Interviewer: A phenylalanine on a helix, surrounded by binder side chains, marks this site on a bacterial SET domain-containing protein-lysine N-methyltransferase. The binder is a nanobody, numbered sequentially rather than by an antibody scheme.

The target is: MAKNKTRAAKKKKKKKGSSKLYEVRHSPIHGYGVFAQKKIKKGVRVIEYKGERISQAEADARYNDVDNEHAHIVLFAVDDDTVIDGKSKGNDGRYVNHSCDPNCEAVNYDGRIWIYSLRKIEKGEELFYDYSLELDEEFDKEHSHLYACHCGAKNCRGVMLAASD

The starting nanobody is: QVQLVESGGGLVQAGGSLRLSCGASGTISSISVLGWYRQASGKQRELVASIAGRSDINYADSVKGRFTISRDNAKNTVYLQMNSLKPEDTAVYYCKAVLPLIGGSSDYWGQGTQVTVSS

Predicted starting complex, target first:
């Protein structure tokens, strides 16, 4: 009689599944964005904002030929002397977009910038923090429209600039 | 270390013209906001003119039509062309640059240049 070739197909050993809390995707609003891959509890350290650490003088020297586009908001203030350039030697932290009603917060711990969840974030939600860009009062008054925000939050400031007092 | 240095100040008769220049010792980012302030003796410093990007320009009402701000990114220089000068324009003129950063800013003042307009 015909032999039965029944052997259960050898299951491939699953590699340890990705434990990344996030993935980079194309945002319909802002180009690329960072999205939760699984539920993220409140107060979780999600990603470090990494990049080349440069002086403020070097930060002032970079991006000097940009055609009046504000797409290069990748310079993160660390302290009076240090800026992180997220475009140079950076990680996916540079893709986290701005919101005036964010679900994350960027926090400086001992000179490292960590993005933490502010509340529970469901799988598939986009991650945001408030960029809080700064200009002095007189420049803010006259030029703030160049830093426009369209995040859609109910309390949107209309700009990515920090709220003035 | 980036420094801003003003030049072109001096003494001029009313109705005359001066061109101020503000140069950096290094490159100034094209995404910085640049401006000219002035401070007359005994008065508060006031914004005179500012430029963001290539063409987003503002002037104080007292100088509109007489002063022109411009920037040359290739030369890392911002200019203030001052025409039809009045004694009231007498002040120390300061250049300022502000680069907005995530979570802050980087800003620099020049040391100032004296403009004196005689009647």
């Amino acid at each position: 009689m015909a032999k039965n070739k029944t052997r259960a197909a050898k299951k491939k050993k699953k590699k340890k599944g990705s434990s990344k809390l996030y993935e980079v995707r194309h945002s319909p609003i802002h180009g690329y964005g960072v999205f939760a891959q699984k539920k993220i509890k409140k107060g979780v350290r999600v990603i470090e904002y990494k990049g080349e650490r440069i002086s403020q003088a070097e930060a002032d020297a970079r991006y000097n030929d940009v055609d009046n586009e504000h797409a290069h908001i990748v310079l993160f203030a660390v302290d009076d002397d240090t800026v992180i350039d997220g475009k140079s030697k950076g990680n996916d932290g540079r893709y986290v977009n701005h919101s005036c009603d964010p679900n994350c917060e960027a926090v400086n711990y001992d000179g490292r910038i960590w993005i933490y969840s502010l509340r529970k974030i469901e799988k598939g939600e986009e991650l945001f923090y408030d960029y809080s860009l700064e200009l002095d009062e007189e420049f803010d008054k006259e030029h703030s429209h160049l830093y426009a925000c369209h995040c859609g939050a109910k309390n949107c400031r209309g700009v990515m600039l920090a709220a003035s007092d | 270390q980036v420094q801003l240095v003003e030049s072109g100040g001096g003494l001029v008769q009313a109705g005359g013209s001066l061109r101020l220049s503000c140069g950096a010792s290094g490159t100034i980012s094209s995404i910085s906001v640049l401006g000219w302030y002035r401070q007359a003796s005994g008065k508060q410093r006031e914004l005179v003119a500012s430029i963001a990007g290539r063409s987003d320009i503002n002037y104080a009402d007292s100088v509109k039509g007489r002063f022109t701000i411009s920037r040359d990114n290739a030369k890392n220089t911002v200019y203030l062309q001052m025409n039809s000068l009045k004694p009231e324009d007498t002040a120390v003129y300061y250049c300022k640059a502000v680069l907005p950063l995530i979570g802050g800013s980087s800003d620099y003042w020049g040391q100032g240049t004296q403009v004196t307009v005689s009647s």

Designer: Every structure and binding outcome here is a computed prediction, not a measurement.

Interviewer: The first round puts S50T+P100Y+S106R into the nanobody. Does that weaken or strengthen the predicted association?

Designer: Ser50 in CDR2 touches that phenylalanine, target Phe139, and hydrogen-bonds to target His143. In CDR3, Pro100 rests on target Leu133, Leu135 and Tyr147, while Ser106 hydrogen-bonds to target Gln56 and Asp60. The predicted association weakens greatly. The variant has no reliable placement, and no single substitution can be blamed.

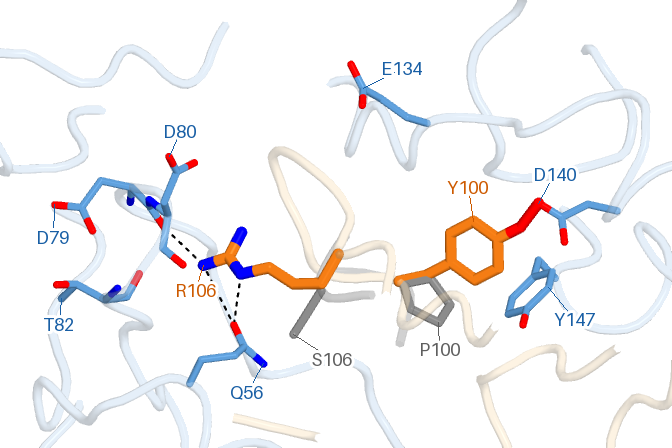
P100Y and S106R near target Gln56, Glu134 and Tyr147, with old side chains gray, new ones orange and target residues blue. Dashes in these pictures mark polar contacts in a single prediction; the text counts only contacts that most of the models share.

Interviewer: I only have budget for variants expected to improve binding. Does L101N qualify?

Designer: Leu101 in CDR3 lies against target strand residues Leu75 and Ala77. It doesn't qualify; predicted binding falls sharply. No convincing complex emerges, probably because a polar amide is a poor partner for that hydrophobic patch.

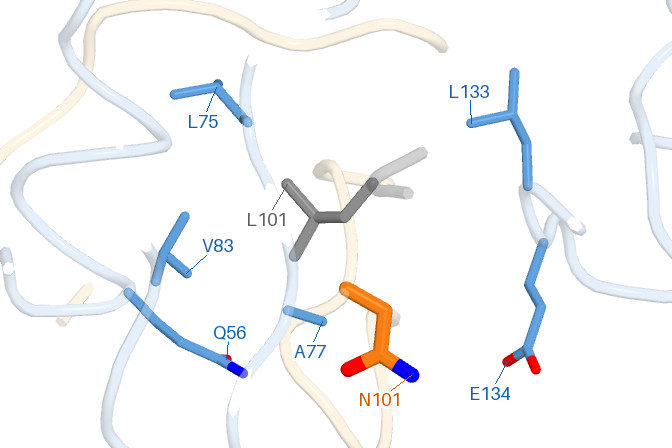
L101N, laid onto the earlier pose, near target Leu75, Ala77 and Val83.

Interviewer: Is G104F modelled as affinity-enhancing, affinity-reducing or neutral?

Designer: Gly104 in CDR3 hydrogen-bonds to target Glu134, backbone to backbone. The prediction is strongly affinity-reducing, with the docking left uncertain. That pairing may need glycine's small size or its unusual backbone freedom.

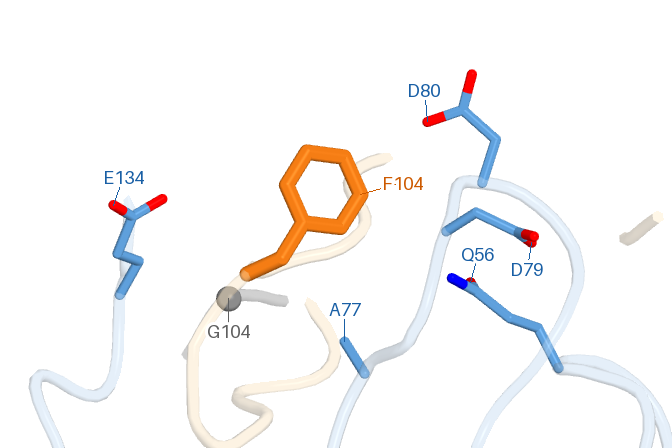
G104F near target Gln56, Ala77 and Glu134.

Interviewer: Rank L34S against the running best. Which is predicted to bind more strongly?

Designer: Leu34 in CDR1 only grazes target Phe139. The running best, still the starting design, is predicted to be far stronger, and the variant cannot be placed with confidence. So faint a contact doesn't explain that; perhaps the leucine supports the nanobody's own fold.

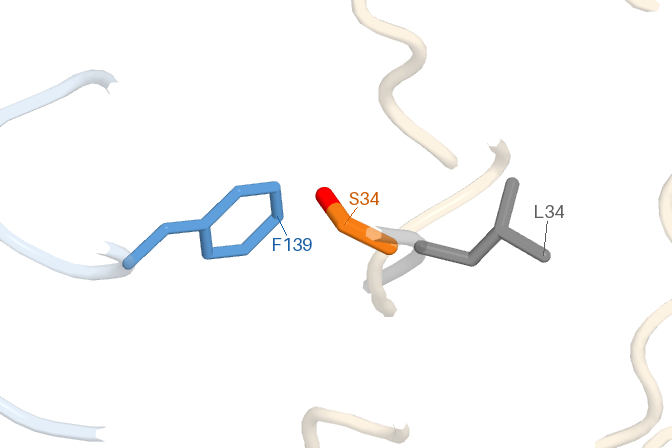
L34S, laid onto the earlier pose, near target Phe139.

Interviewer: What does D56Q+I57L+S106K do to predicted binding?

Designer: In CDR2, Asp56 hydrogen-bonds to target His143 and His145 and touches Leu146, while the binder's Ile57 brushes target His143. Ser106 bonds to target Gln56 and Asp60. Modelled binding becomes much weaker, with no dependable arrangement. Disturbed hydrogen bonds could be responsible, but the effects aren't separable.

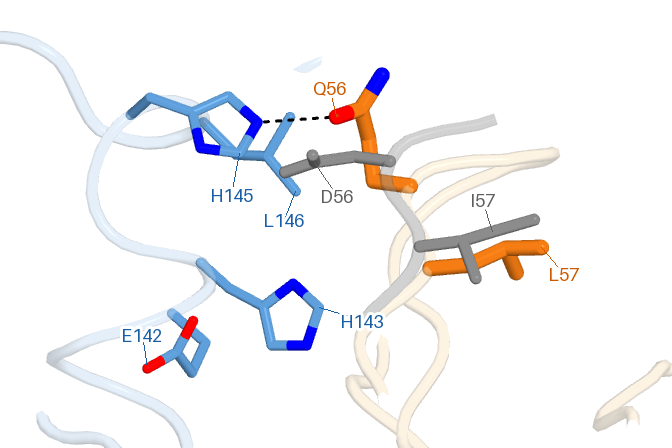
D56Q and I57L near target His143, His145 and Leu146.

Interviewer: Does T27Y+V33Y+I51S strengthen or weaken the modelled association?

Designer: In CDR1, Thr27 meets target Ala61 and Asn64, and Val33 nestles against target Leu135, Phe139 and His143. Ile51 in CDR2 just reaches that histidine. The combination is predicted to weaken it severely, leaving the binding geometry unresolved. Crowding by the tyrosines and loss of the isoleucine's internal support are both possible.

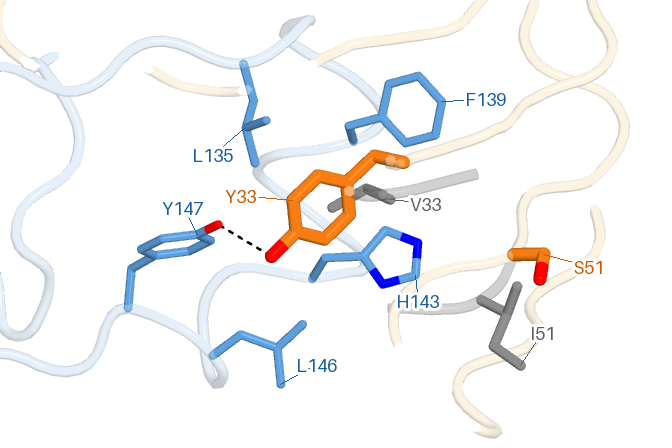
V33Y and I51S near target Leu135, Phe139 and His143.

Interviewer: Would L99M earn a place on a budget reserved for improvements?

Designer: Leu99 in CDR3 leans on target Asp60. It wouldn't; predicted binding is about flat, so leucine stays. Methionine keeps that contact and adds target Ala59, suggesting that one hydrophobic chain simply stands in for another.

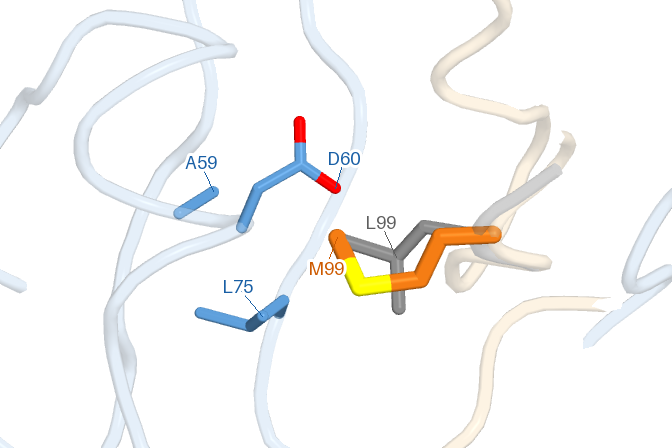
L99M near target Ala59, Asp60 and Leu75.

Interviewer: How would you classify the expected effect of S50Y+D56F+V98Y on affinity?

Designer: Ser50 and Asp56 both hydrogen-bond to target His143, and Val98 in CDR3 contacts target Leu135 and Phe139. It is heavily affinity-reducing in the prediction, and no trustworthy pose appears. Three added aromatic rings may be more than this closely fitted face can hold.

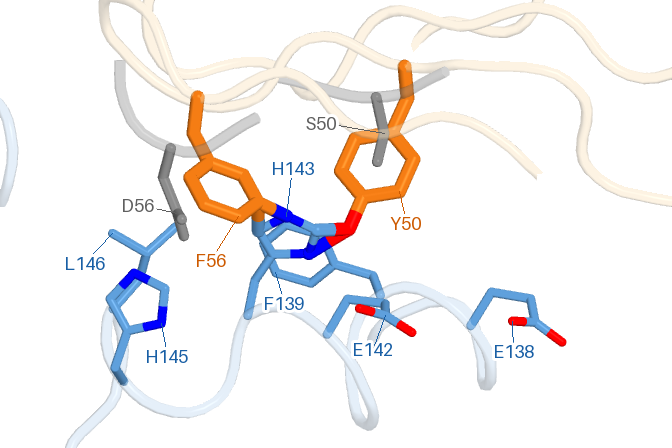
D56F and S50Y near target Phe139, His143 and His145.

Interviewer: Which has the stronger predicted binding, S50G or the running best?

Designer: Here Ser50 changes alone, so its contacts with target Phe139 and His143 are at stake. The running best is predicted to be stronger. Glycine loses the hydrogen bond and hardly reaches Phe139. The binder's Val33 and Ala52 also lose target His143, and its Tyr37 loses target Phe139, so the serine seems to help seat the whole helix.

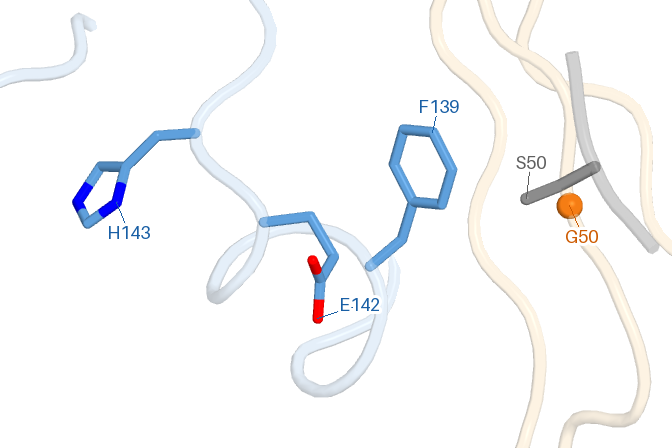
S50G near target Phe139, Glu142 and His143.

Interviewer: What happens to computed binding with N58H+I102M+S105K?

Designer: Asn58 in CDR2 touches target Glu142. In CDR3, Ile102 sits among target Ile73, Leu75, Phe76, Tyr129 and Tyr131, pairing its backbone with Leu75 and Ala77, while the binder's Ser105 touches target Glu134. Predicted binding strengthens, and this becomes the running best.

His58 gains a hydrogen bond to target Glu142. Met102 keeps the earlier contacts and also reaches target Tyr49, Val74 and Leu133. Lys105 adds a salt bridge to target Asp136, and the binder's Leu99 and Pro100 pick up target His72. Flexible methionine plausibly fills the pocket better, and lysine suits an acidic loop, but the credit belongs to the set.

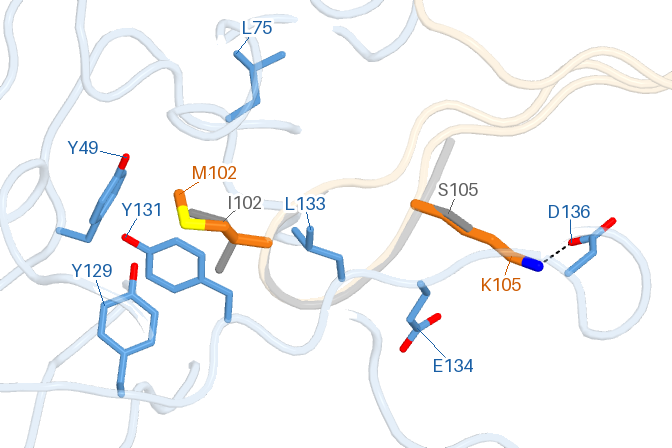
I102M and S105K near target Tyr49, Leu75, Tyr131 and Asp136.

Interviewer: On that background, does V33D weaken or strengthen the predicted association?

Designer: Val33 is tucked against target Leu135, Phe139 and His143. The modelled association weakens greatly. Aspartate keeps Phe139 and hydrogen-bonds to target Tyr147 but loses the other two, and the binder's Leu99 and Ser106 lose their interactions with target Asp60. Burying a charge among hydrophobic groups probably costs more than the new bond repays.

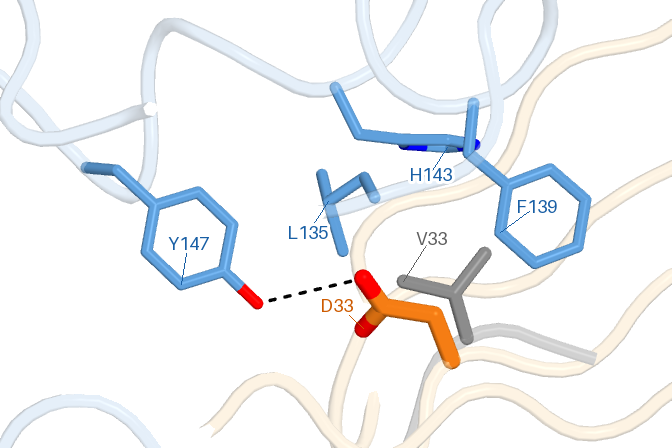
V33D near target Leu135, Phe139, His143 and Tyr147.

Interviewer: If I pay only for better predicted binding, does A52V+K105S+D107E qualify?

Designer: Ala52 in CDR2 touches target His143. In CDR3, Lys105 bridges to target Asp136, whose negative charge also lies near the binder's Asp107. It doesn't qualify; expected binding drops steeply, with no credible docking. Removing the lysine may leave that repulsion unbalanced, or valine may crowd the histidine.

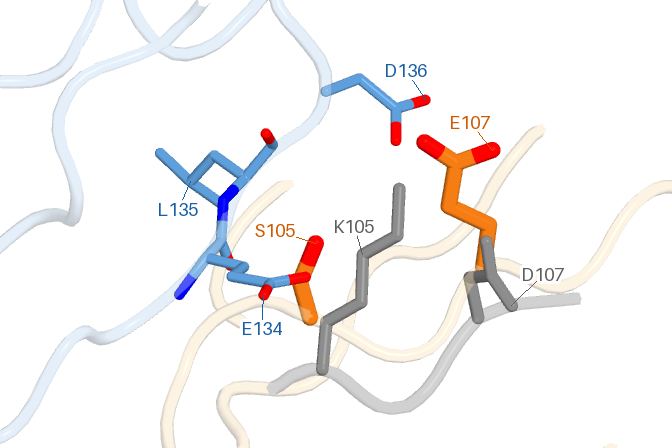
K105S and D107E, laid onto the earlier pose, near target Glu134, Leu135 and Asp136.

Interviewer: Is S29H enhancing, reducing or neutral for computed affinity?

Designer: Ser29 in CDR1 touches target Asp60, and their backbones share a hydrogen bond. The prediction is affinity-enhancing, so S29H joins the running best. Histidine trades that bond for one to the backbone of target Arg62 and lies against Asp60, Asn64 and His72. The backbone of binder Ile31 also gains a bond to target Tyr147. The polar ring apparently spans a gap that serine cannot.

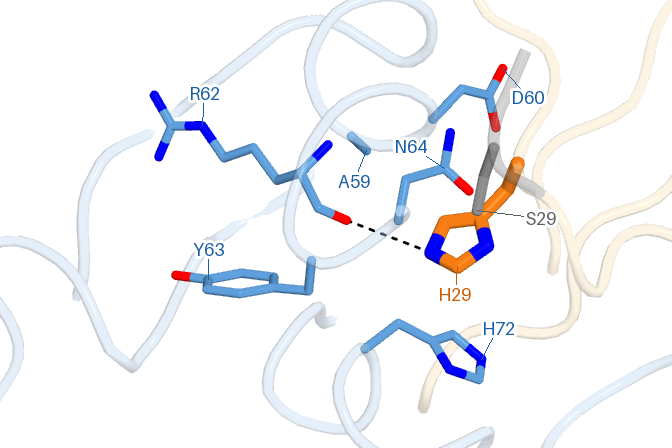
S29H near target Asp60, Arg62, Asn64 and His72.

Interviewer: How does G35L+P100G+S106F rank against the running best?

Designer: Gly35 in CDR1 skims target Phe139. Pro100 rests on target Leu135 and Tyr147, with a backbone bond to His72, and the binder's Ser106 bonds to target Gln56 and Asp60. The running best is predicted to bind far more strongly.

Leu35 reaches target Asp136, and Gly100 keeps only the backbone bond. Phe106 spreads over target Gln56, Ala77, Asp79, Asp80 and Val83 without serine's hydrogen bonds. The added surface may not make up for those losses and a floppier loop.

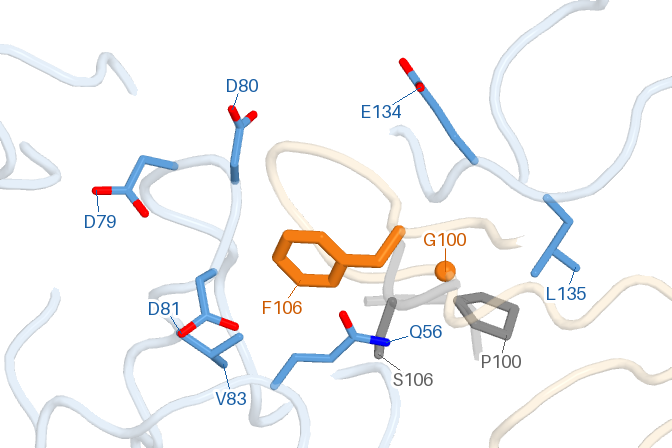
S106F and P100G near target Gln56, Asp79, Val83 and Leu135.

Interviewer: What does T27W+A52Y+K96R do to modelled binding?

Designer: Thr27 touches target Ala61, Ala52 touches target His143, and Lys96 in CDR3 forms a salt bridge with target Asp136. Computed binding is much weaker. Trp27 finds no new partner, Tyr52 shifts to target Leu146, and Arg96 keeps the bridge while adding target Phe139. The binder's His29 and Ser30 lose hydrogen bonds to target Arg62 and Asn64, so added bulk may displace CDR1, though which substitution does so is unclear.

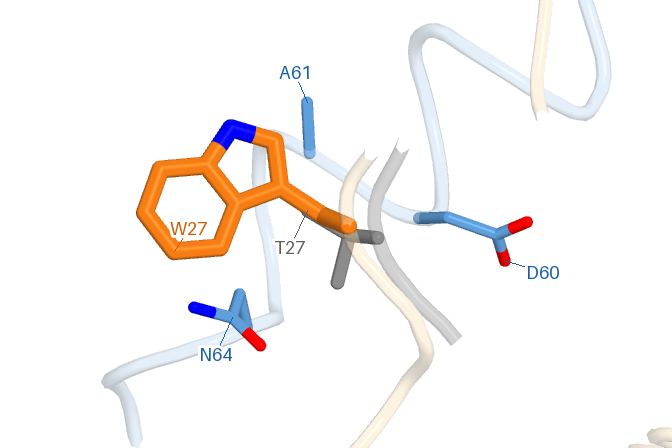
T27W near target Asp60, Ala61 and Asn64.

Interviewer: Which design is best overall?

Designer: The one carrying S29H+N58H+I102M+S105K. It is predicted to bind far better than the start, with moderate confidence in its interface.

Its sequence is: QVQLVESGGGLVQAGGSLRLSCGASGTIHSISVLGWYRQASGKQRELVASIAGRSDIHYADSVKGRFTISRDNAKNTVYLQMNSLKPEDTAVYYCKAVLPLMGGKSDYWGQGTQVTVSS

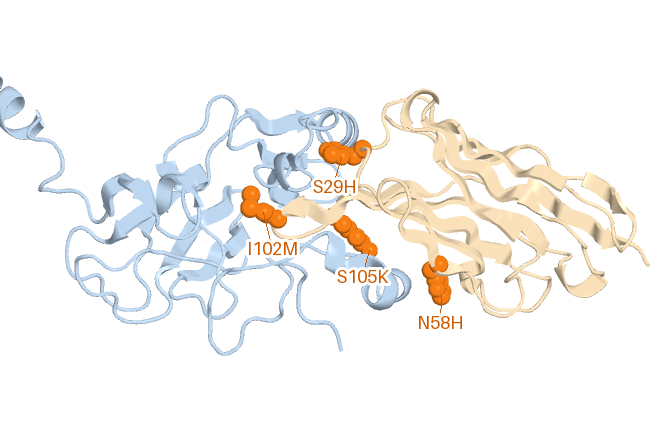
The whole final complex, with the target pale blue, the binder pale orange and side chains that differ from the start as orange spheres.

Interviewer: So what does this target want from a binder?

Designer: The predictions favor a CDR3 whose residues 102 to 104 pair with the backbone of target Leu75, Ala77, Tyr131 and Glu134, with hydrophobic leucine at 101 and glycine at 104. Position 99 accepts leucine or methionine. Met102 in the hydrophobic pocket, Lys105 by target Asp136 and His58 by target Glu142 are favored as a group.

Against target Phe139 and His143, they favor a compact nonpolar residue at binder position 33 and a small hydrogen-bonding one at 50. At 29, they prefer histidine reaching toward target Arg62 and His72.

They argue against a negative charge at 33, polar replacements for Leu34 or Leu101, and stripping the side chain from 50. Combinations that add large aromatic rings or replace Pro100 or Ser106 also fare poorly, though those warnings apply to the combinations and not to any one substitution.